The target was a universal stress protein from Deinococci.

Target sequence: MYKRILLPTDGSPCSEKALRQGLELAKTLGAQATVLYVIEDPTAHLPLLPEGVPYEVQLYEDLRRSADAALARAKEIADEVGVPVRTEQLEGLPVPAIVEAAKAYDLVVMGTHGRTGMEKLLLGSVTDGVLHRTHTPVLVVRCA

Starting binder sequence: SKSFILLIKGDSKEAFENARDFLISLGDKFPNADELTDDNYELMMDPDFDSEKLAELQEKYPNPEIGVVKDESGEKYFALEFEL

Computed backbone of the complex, before any changes:
């Protein structure tokens, strides 16, 4: 087995549909599958709230719980498909993080909202950003 | 039905080589993967993109369905649509 597939997810129904299809593909290929969640930590600071607690710490914990839930669902989907997966979390901006991670992979599988013919693709902003900046092939899955 | 769209950045030989290897790994579904990707890389590198040449390749390679698409920034991608 020498193919490595990156499966970015944000926990949305669209990304979960793409994830399921990507895991079925990984099973067909006997490929290694890695599910990646990027925690986008807002940099807003609230140190001047008159009686506030450290909102940054609580917000980060909520973001971490969302990432854990999304990756747990990814493992459930992998179990249903019958393929092992690795999971990873990164902190940062989704597009740069995925582009950097993709350098170690042969394929990235991401969702799209469909195709309006061969003239223009209806991509999400993250999928579009990754496509512009990576040399790794991007396989898109329709969410519809 | 569910289908996959493989998007290949049109100015990246590395991306085409990786896509070729992927198509070969799908087995007998795409027996002409080498020729298909070579022909389309040459088309994508042509500064005077020719819609007649694309139509000839689409007739030569009816599966996967092939095309050339542009995003909002004008970046060109070779597109392969297929099902497993």

All structures and effects described here are unverified predictions from a structural model, not measurements.

The first mutant of the starting design was S12A/F22Y. Loop residue S12 had hydrogen-bonded to target H135, and F22, in helix 1, had rested on target L25 and L107. With S12A/F22Y, the binder was predicted to grip the target worse. Alanine lost the hydrogen bond and tyrosine shifted to target Y2 and L29; either could have been responsible.

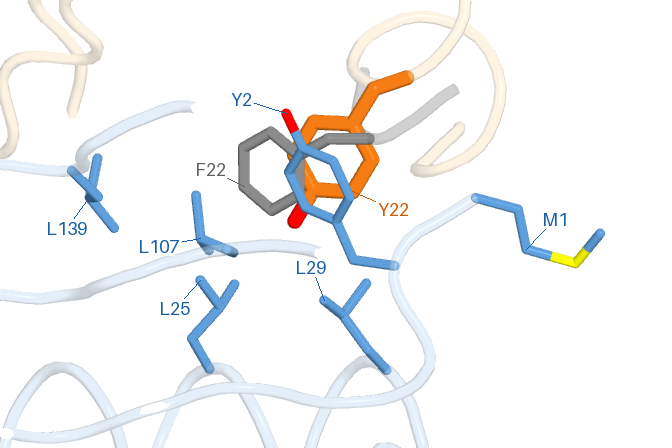
F22Y near target Y2, L25, L29 and L107, with the old side chain gray, the new one orange and target residues blue. Throughout, dashed lines are the polar contacts of just the one model drawn; the text follows the consensus of the predictions, so the two can differ.

E14D/F22I changed two residues of helix 1: E14 had grazed target H135, and F22 had contacted target L25 and L107. This mutant was modelled to bind more loosely than the reference, still the starting design. D14 made no lasting contact and I22 kept only L107, suggesting that the shorter side chains reached too little.

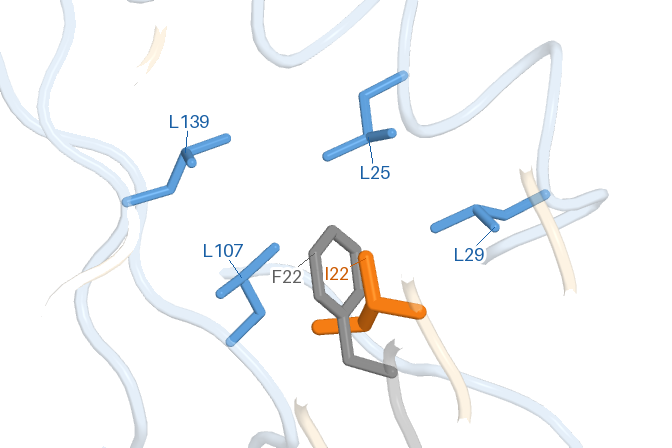
F22I near target L25 and L107.

I5V/F82Y altered strands 1 and 3. I5 had paired with the backbone of target V140 and packed against V140 and R142, while F82 had covered target L139. Predicted binding was reduced, tentatively. Valine kept only the backbone pairing and tyrosine left L139, so lost nonpolar packing was a plausible cause.

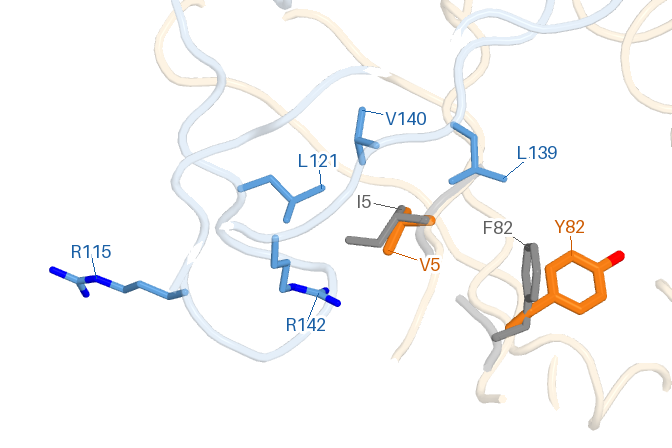
I5V/F82Y near target L139, V140 and R142.

Y77L replaced a strand 3 ring that had lain against target L131. Against the reference, it likely lost on binding. Leucine still touched L131, but binder I5 and N18 lost packing elsewhere, hinting that the larger ring helped seat the binder.

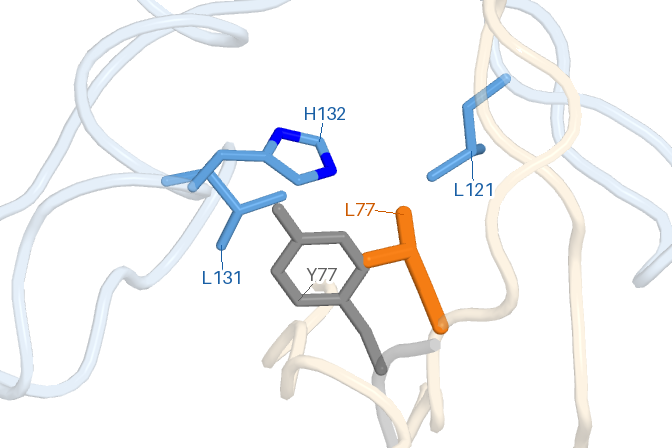
Y77L near target L131 and H132.

In K9R/E75N, both sites faced target H132: K9, on strand 1, had hydrogen-bonded to its backbone, and E75, on strand 3, had leaned on it. The pair seemed favorable to predicted binding and became the reference. N75 only brushed H132, but R9 kept the bond, packed against H132 and added a bond to target H135. Arginine's broad, multi-donor tip probably suited this site, although it was not tested alone.

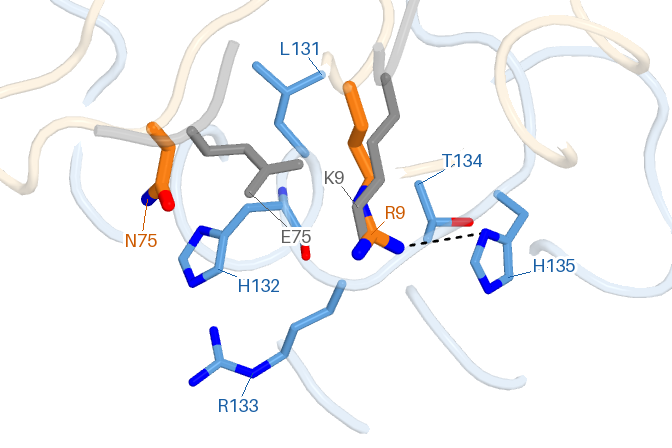
K9R/E75N near target H132 and H135.

N18T/Y77K/E81A replaced three interface residues. N18, in helix 1, had touched target P137 and bonded to the H135 backbone; Y77 had covered target L131 and H132; and E81, on strand 3, had formed a salt bridge with target R142. With these mutations, the binder was expected to grip far worse. The model could not place it reliably, perhaps because several anchors had changed at once.

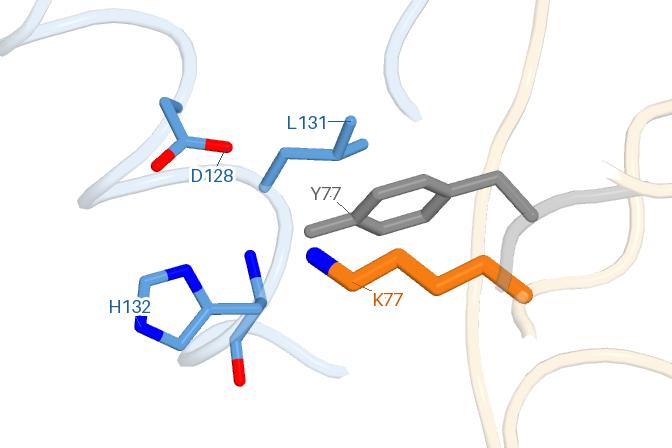
Y77K, laid onto the earlier pose, near target L131 and H132.

S3E changed a strand 1 serine that had only skimmed target Q21 and R142. The mutant was computed to bind more tightly and was carried forward. E3 formed a salt bridge with target K17 and paired with the R142 backbone. An acid plausibly suited these basic surroundings, despite some contacts lost elsewhere.

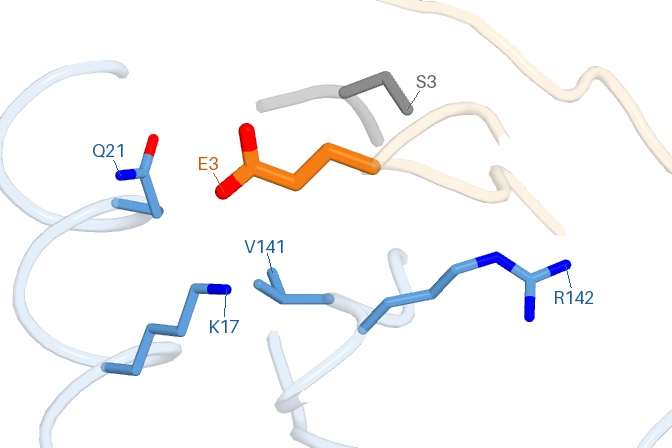
S3E near target K17, Q21 and R142.

Next came L6P/R9K/E81D. L6, on strand 1, had packed against target Y2 and L139, R9 had engaged target H132 and H135, and E81 had paired with target R142. Predicted binding was sharply reduced, and no trustworthy pose emerged. Proline lacks a backbone NH and may have disrupted the strand, though the other two mutations could have contributed.

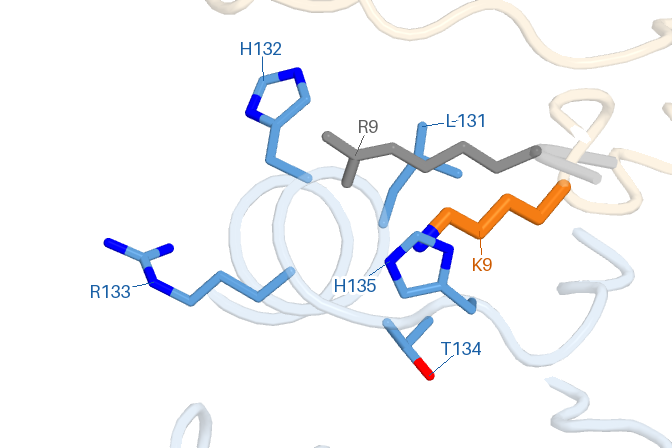
R9K, laid onto the earlier pose, near target H132 and H135.

L43E altered a helix 2 residue with no persistent target contact. Against the reference, it likely lost on binding. Glutamate made no contact either, and the small shifts elsewhere did not explain the result.

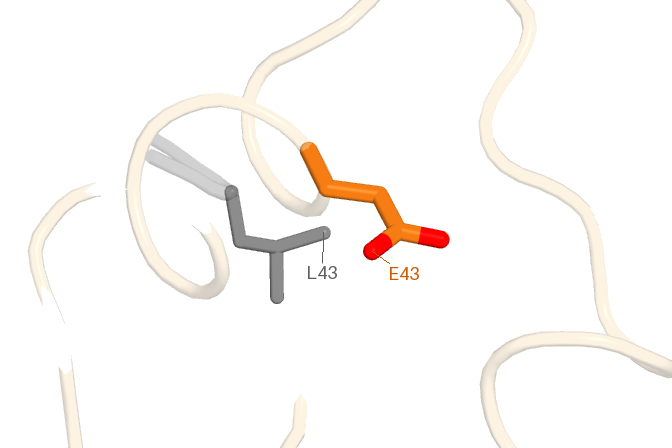
L43E, with no target residue close enough to draw.

In K2N/P64A/V68I, the backbone of K2, on strand 1, had bonded to target R142; loop residue P64 and strand 2 residue V68 had made no regular contact. The combination appeared favorable to modelled binding and became the reference. N2 lay against target Q21 and hydrogen-bonded to E24, while binder E3 traded its R142 backbone pairing for a bond to Q21. This rearrangement may have helped, but indirect effects of A64 and I68, still out of contact, could not be excluded.

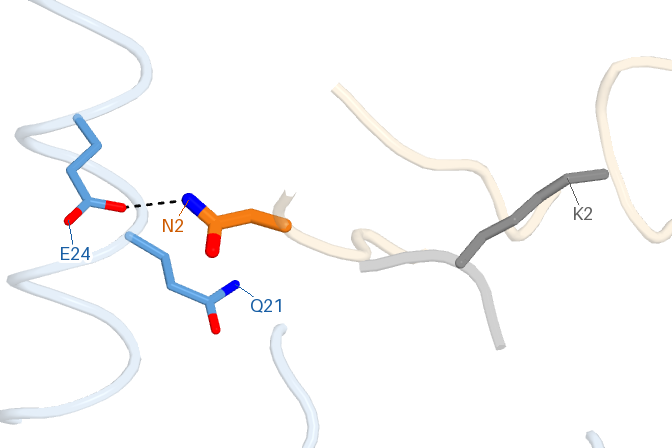
K2N near target Q21 and E24, with the old binder laid onto the new pose.

D34K/E42D changed a loop residue and a helix 2 residue, neither in steady contact with the target. With them, the binder was predicted to grip worse. The new residues also stayed clear, and it was not evident why packing on target Y2 and H132 diminished.

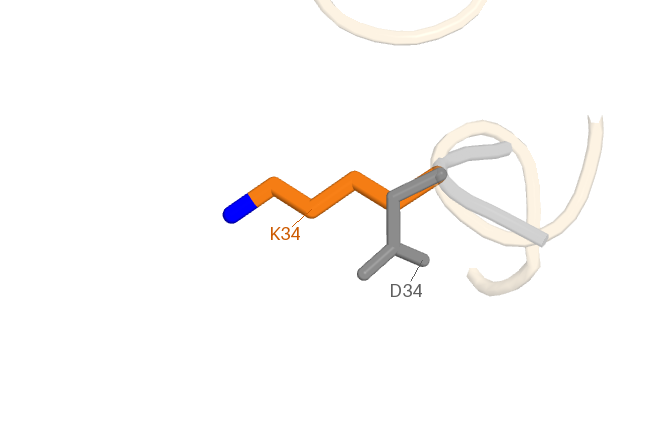
D34K, with no target residue close enough to draw.

L6F/R9H returned to strand 1, where L6 had touched target L139 and R9 had bonded to target H132, T134 and H135. The mutant was modelled to bind much more loosely. F6 spread across target P137 to L139, H9 reached only H132, and binder L7 lost its backbone pairing with target V138. Crowding at position 6 or shorter reach at 9 may have unsettled the strand.

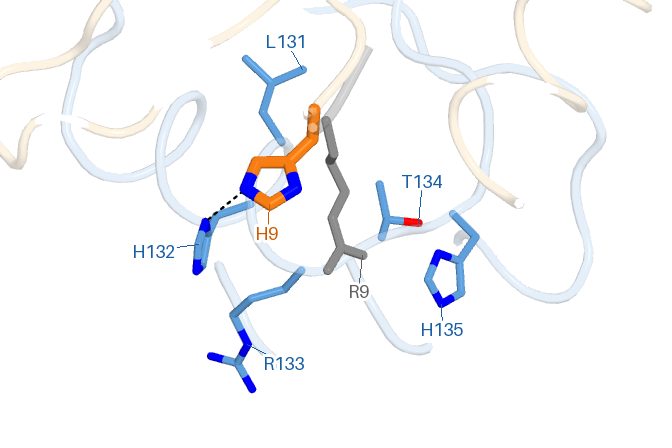
R9H near target H132, T134 and H135.

In E17R/D71S, E17 of helix 1 had made no lasting contact, while D71, on strand 2, had sat against the like-charged target D128. Predicted binding improved, tentatively, and both mutations were kept. R17 remained out of contact, but S71 hydrogen-bonded to D128. Exchanging repulsion for a hydrogen bond was the likeliest explanation, though it was not isolated.

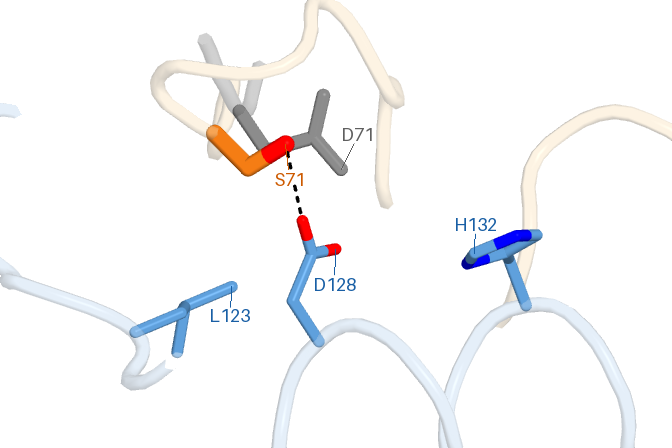
D71S near target D128 and H132.

In S73N/F82L/L84Y, loop residue S73 had bonded to target D128, while F82 and L84, on strand 3, had only grazed target L139 and L25, respectively. Against the reference, the mutant likely lost on binding. N73 kept its bond, L82 stayed marginal, and Y84 packed against target L25 and T28. Binder N75 lost a hydrogen bond to target H132, which may have offset the added packing.

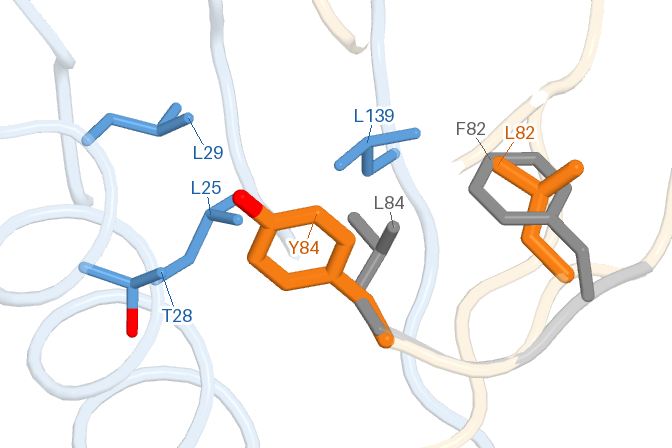
L84Y/F82L near target L25, T28 and L139.

F22M/S25D altered helix 1, where F22 had nestled among target Y2, L107, P137 and L139, and S25 had touched Y2. The pair seemed inconsequential for predicted binding and was not kept. Both sites lost Y2, but methionine held the other nonpolar contacts and D25 formed a salt bridge with target K3, so gains and losses perhaps balanced.

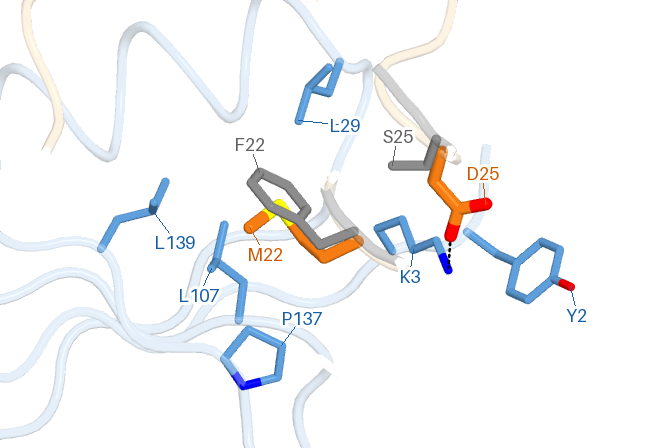
F22M/S25D near target Y2, K3, L107, P137 and L139.

In R9N/A19W/S25Y, R9 had engaged target H132 through T134, A19 in helix 1 had brushed target P137, and S25 had touched target Y2. With these mutations, the binder was expected to grip far worse. N9 kept only the H132 backbone bond, the larger rings gained no partners, and binder L7 again lost its pairing with target V138. Lost reach or added bulk could have displaced the strand.

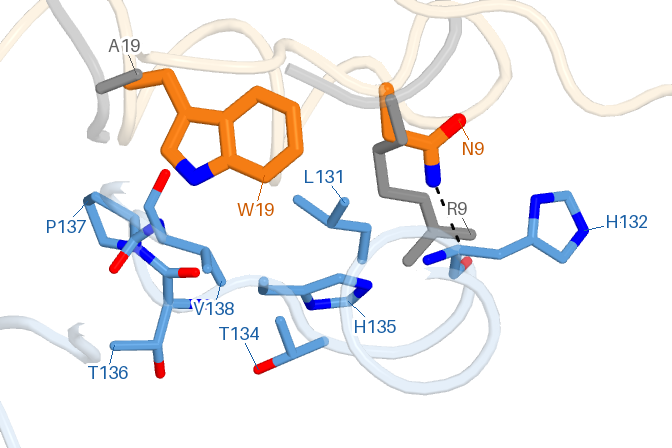
R9N/A19W near target H132, T134 and P137.

In E3N/P47E/A79V, the E3 backbone had bonded to target Q21, loop residue P47 had made no regular contact, and A79, on strand 3, had touched target M118. The mutant was computed to bind about as well as the reference, which stayed in place. N3 only skimmed Q21, E47 stayed clear and V79 kept M118. The earlier salt bridge from E3 to target K17 was already absent, perhaps making the acid dispensable.

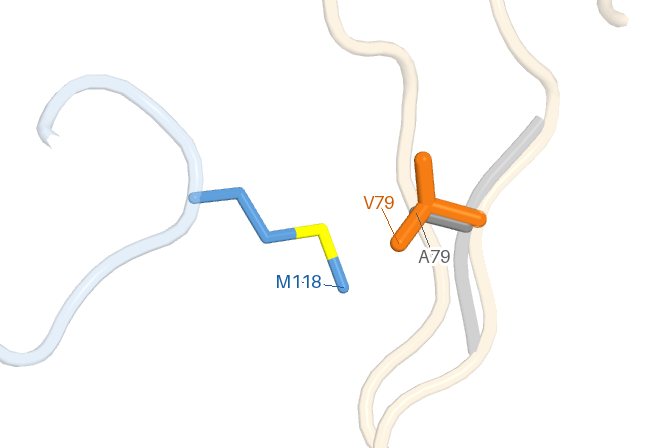
A79V near target M118.

In F22Y/N75A, F22 had lain among target Y2, L107, P137 and L139, and N75 had hydrogen-bonded to target D128 and H132. Predicted binding was unchanged, tentatively, and the reference stood. Tyrosine reproduced the ring's contacts, while alanine gave up both bonds, suggesting that they added little or were offset by new packing from binder I5.

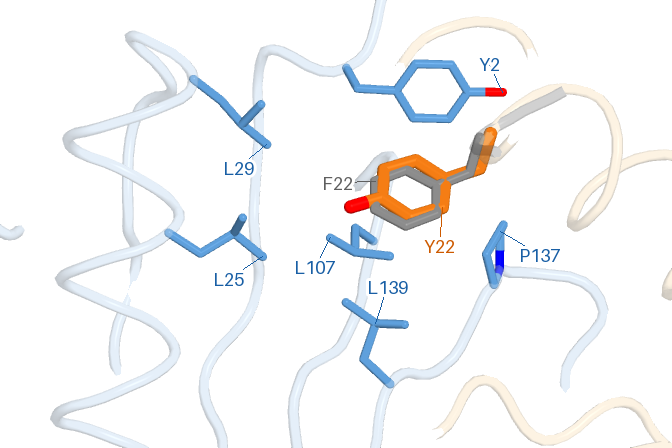
F22Y near target Y2, L107, P137 and L139.

The best design overall carried K2N/S3E/K9R/E17R/P64A/V68I/D71S/E75N. It was predicted to bind far better than the start, with a confidently modelled interface.

Final binder sequence: SNEFILLIRGDSKEAFRNARDFLISLGDKFPNADELTDDNYELMMDPDFDSEKLAELQEKYPNAEIGIVKSESGNKYFALEFEL

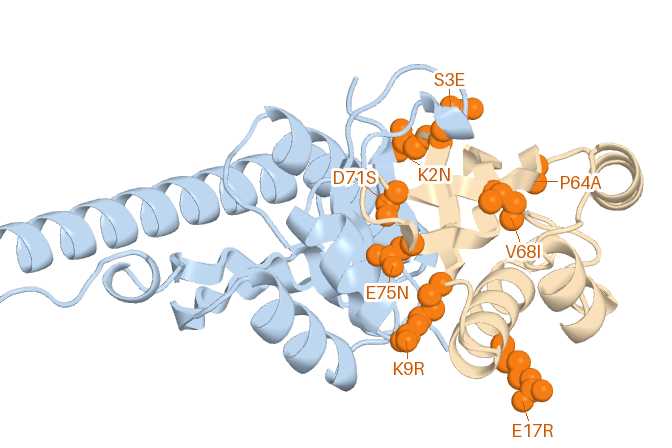
The final complex, with the target pale blue, the binder pale orange and side chains that differ from the start as orange spheres.

The predictions favored a binder that extended the target's sheet, with I5 and L7 pairing with the backbones of target V140 and V138. Nonpolar side chains at binder positions 4 to 7 covered the surrounding surface, including target L131, L139 and V141. Binder F22 met target L107, P137 and L139; methionine or tyrosine was tolerated there in some combinations. At binder position 77, tyrosine was preferred to leucine beside target L131.

Among polar contacts, the predictions favored a long arginine at binder position 9 for the target loop around H132, and a neutral hydrogen-bond donor at 71 for target D128. Binder N2, N18 and E81 met target E24, H135 and R142, respectively. They argued against an acid facing D128, proline or extra bulk at binder position 6, and shorter side chains at 5 or 9, although each of these was assessed only alongside other mutations.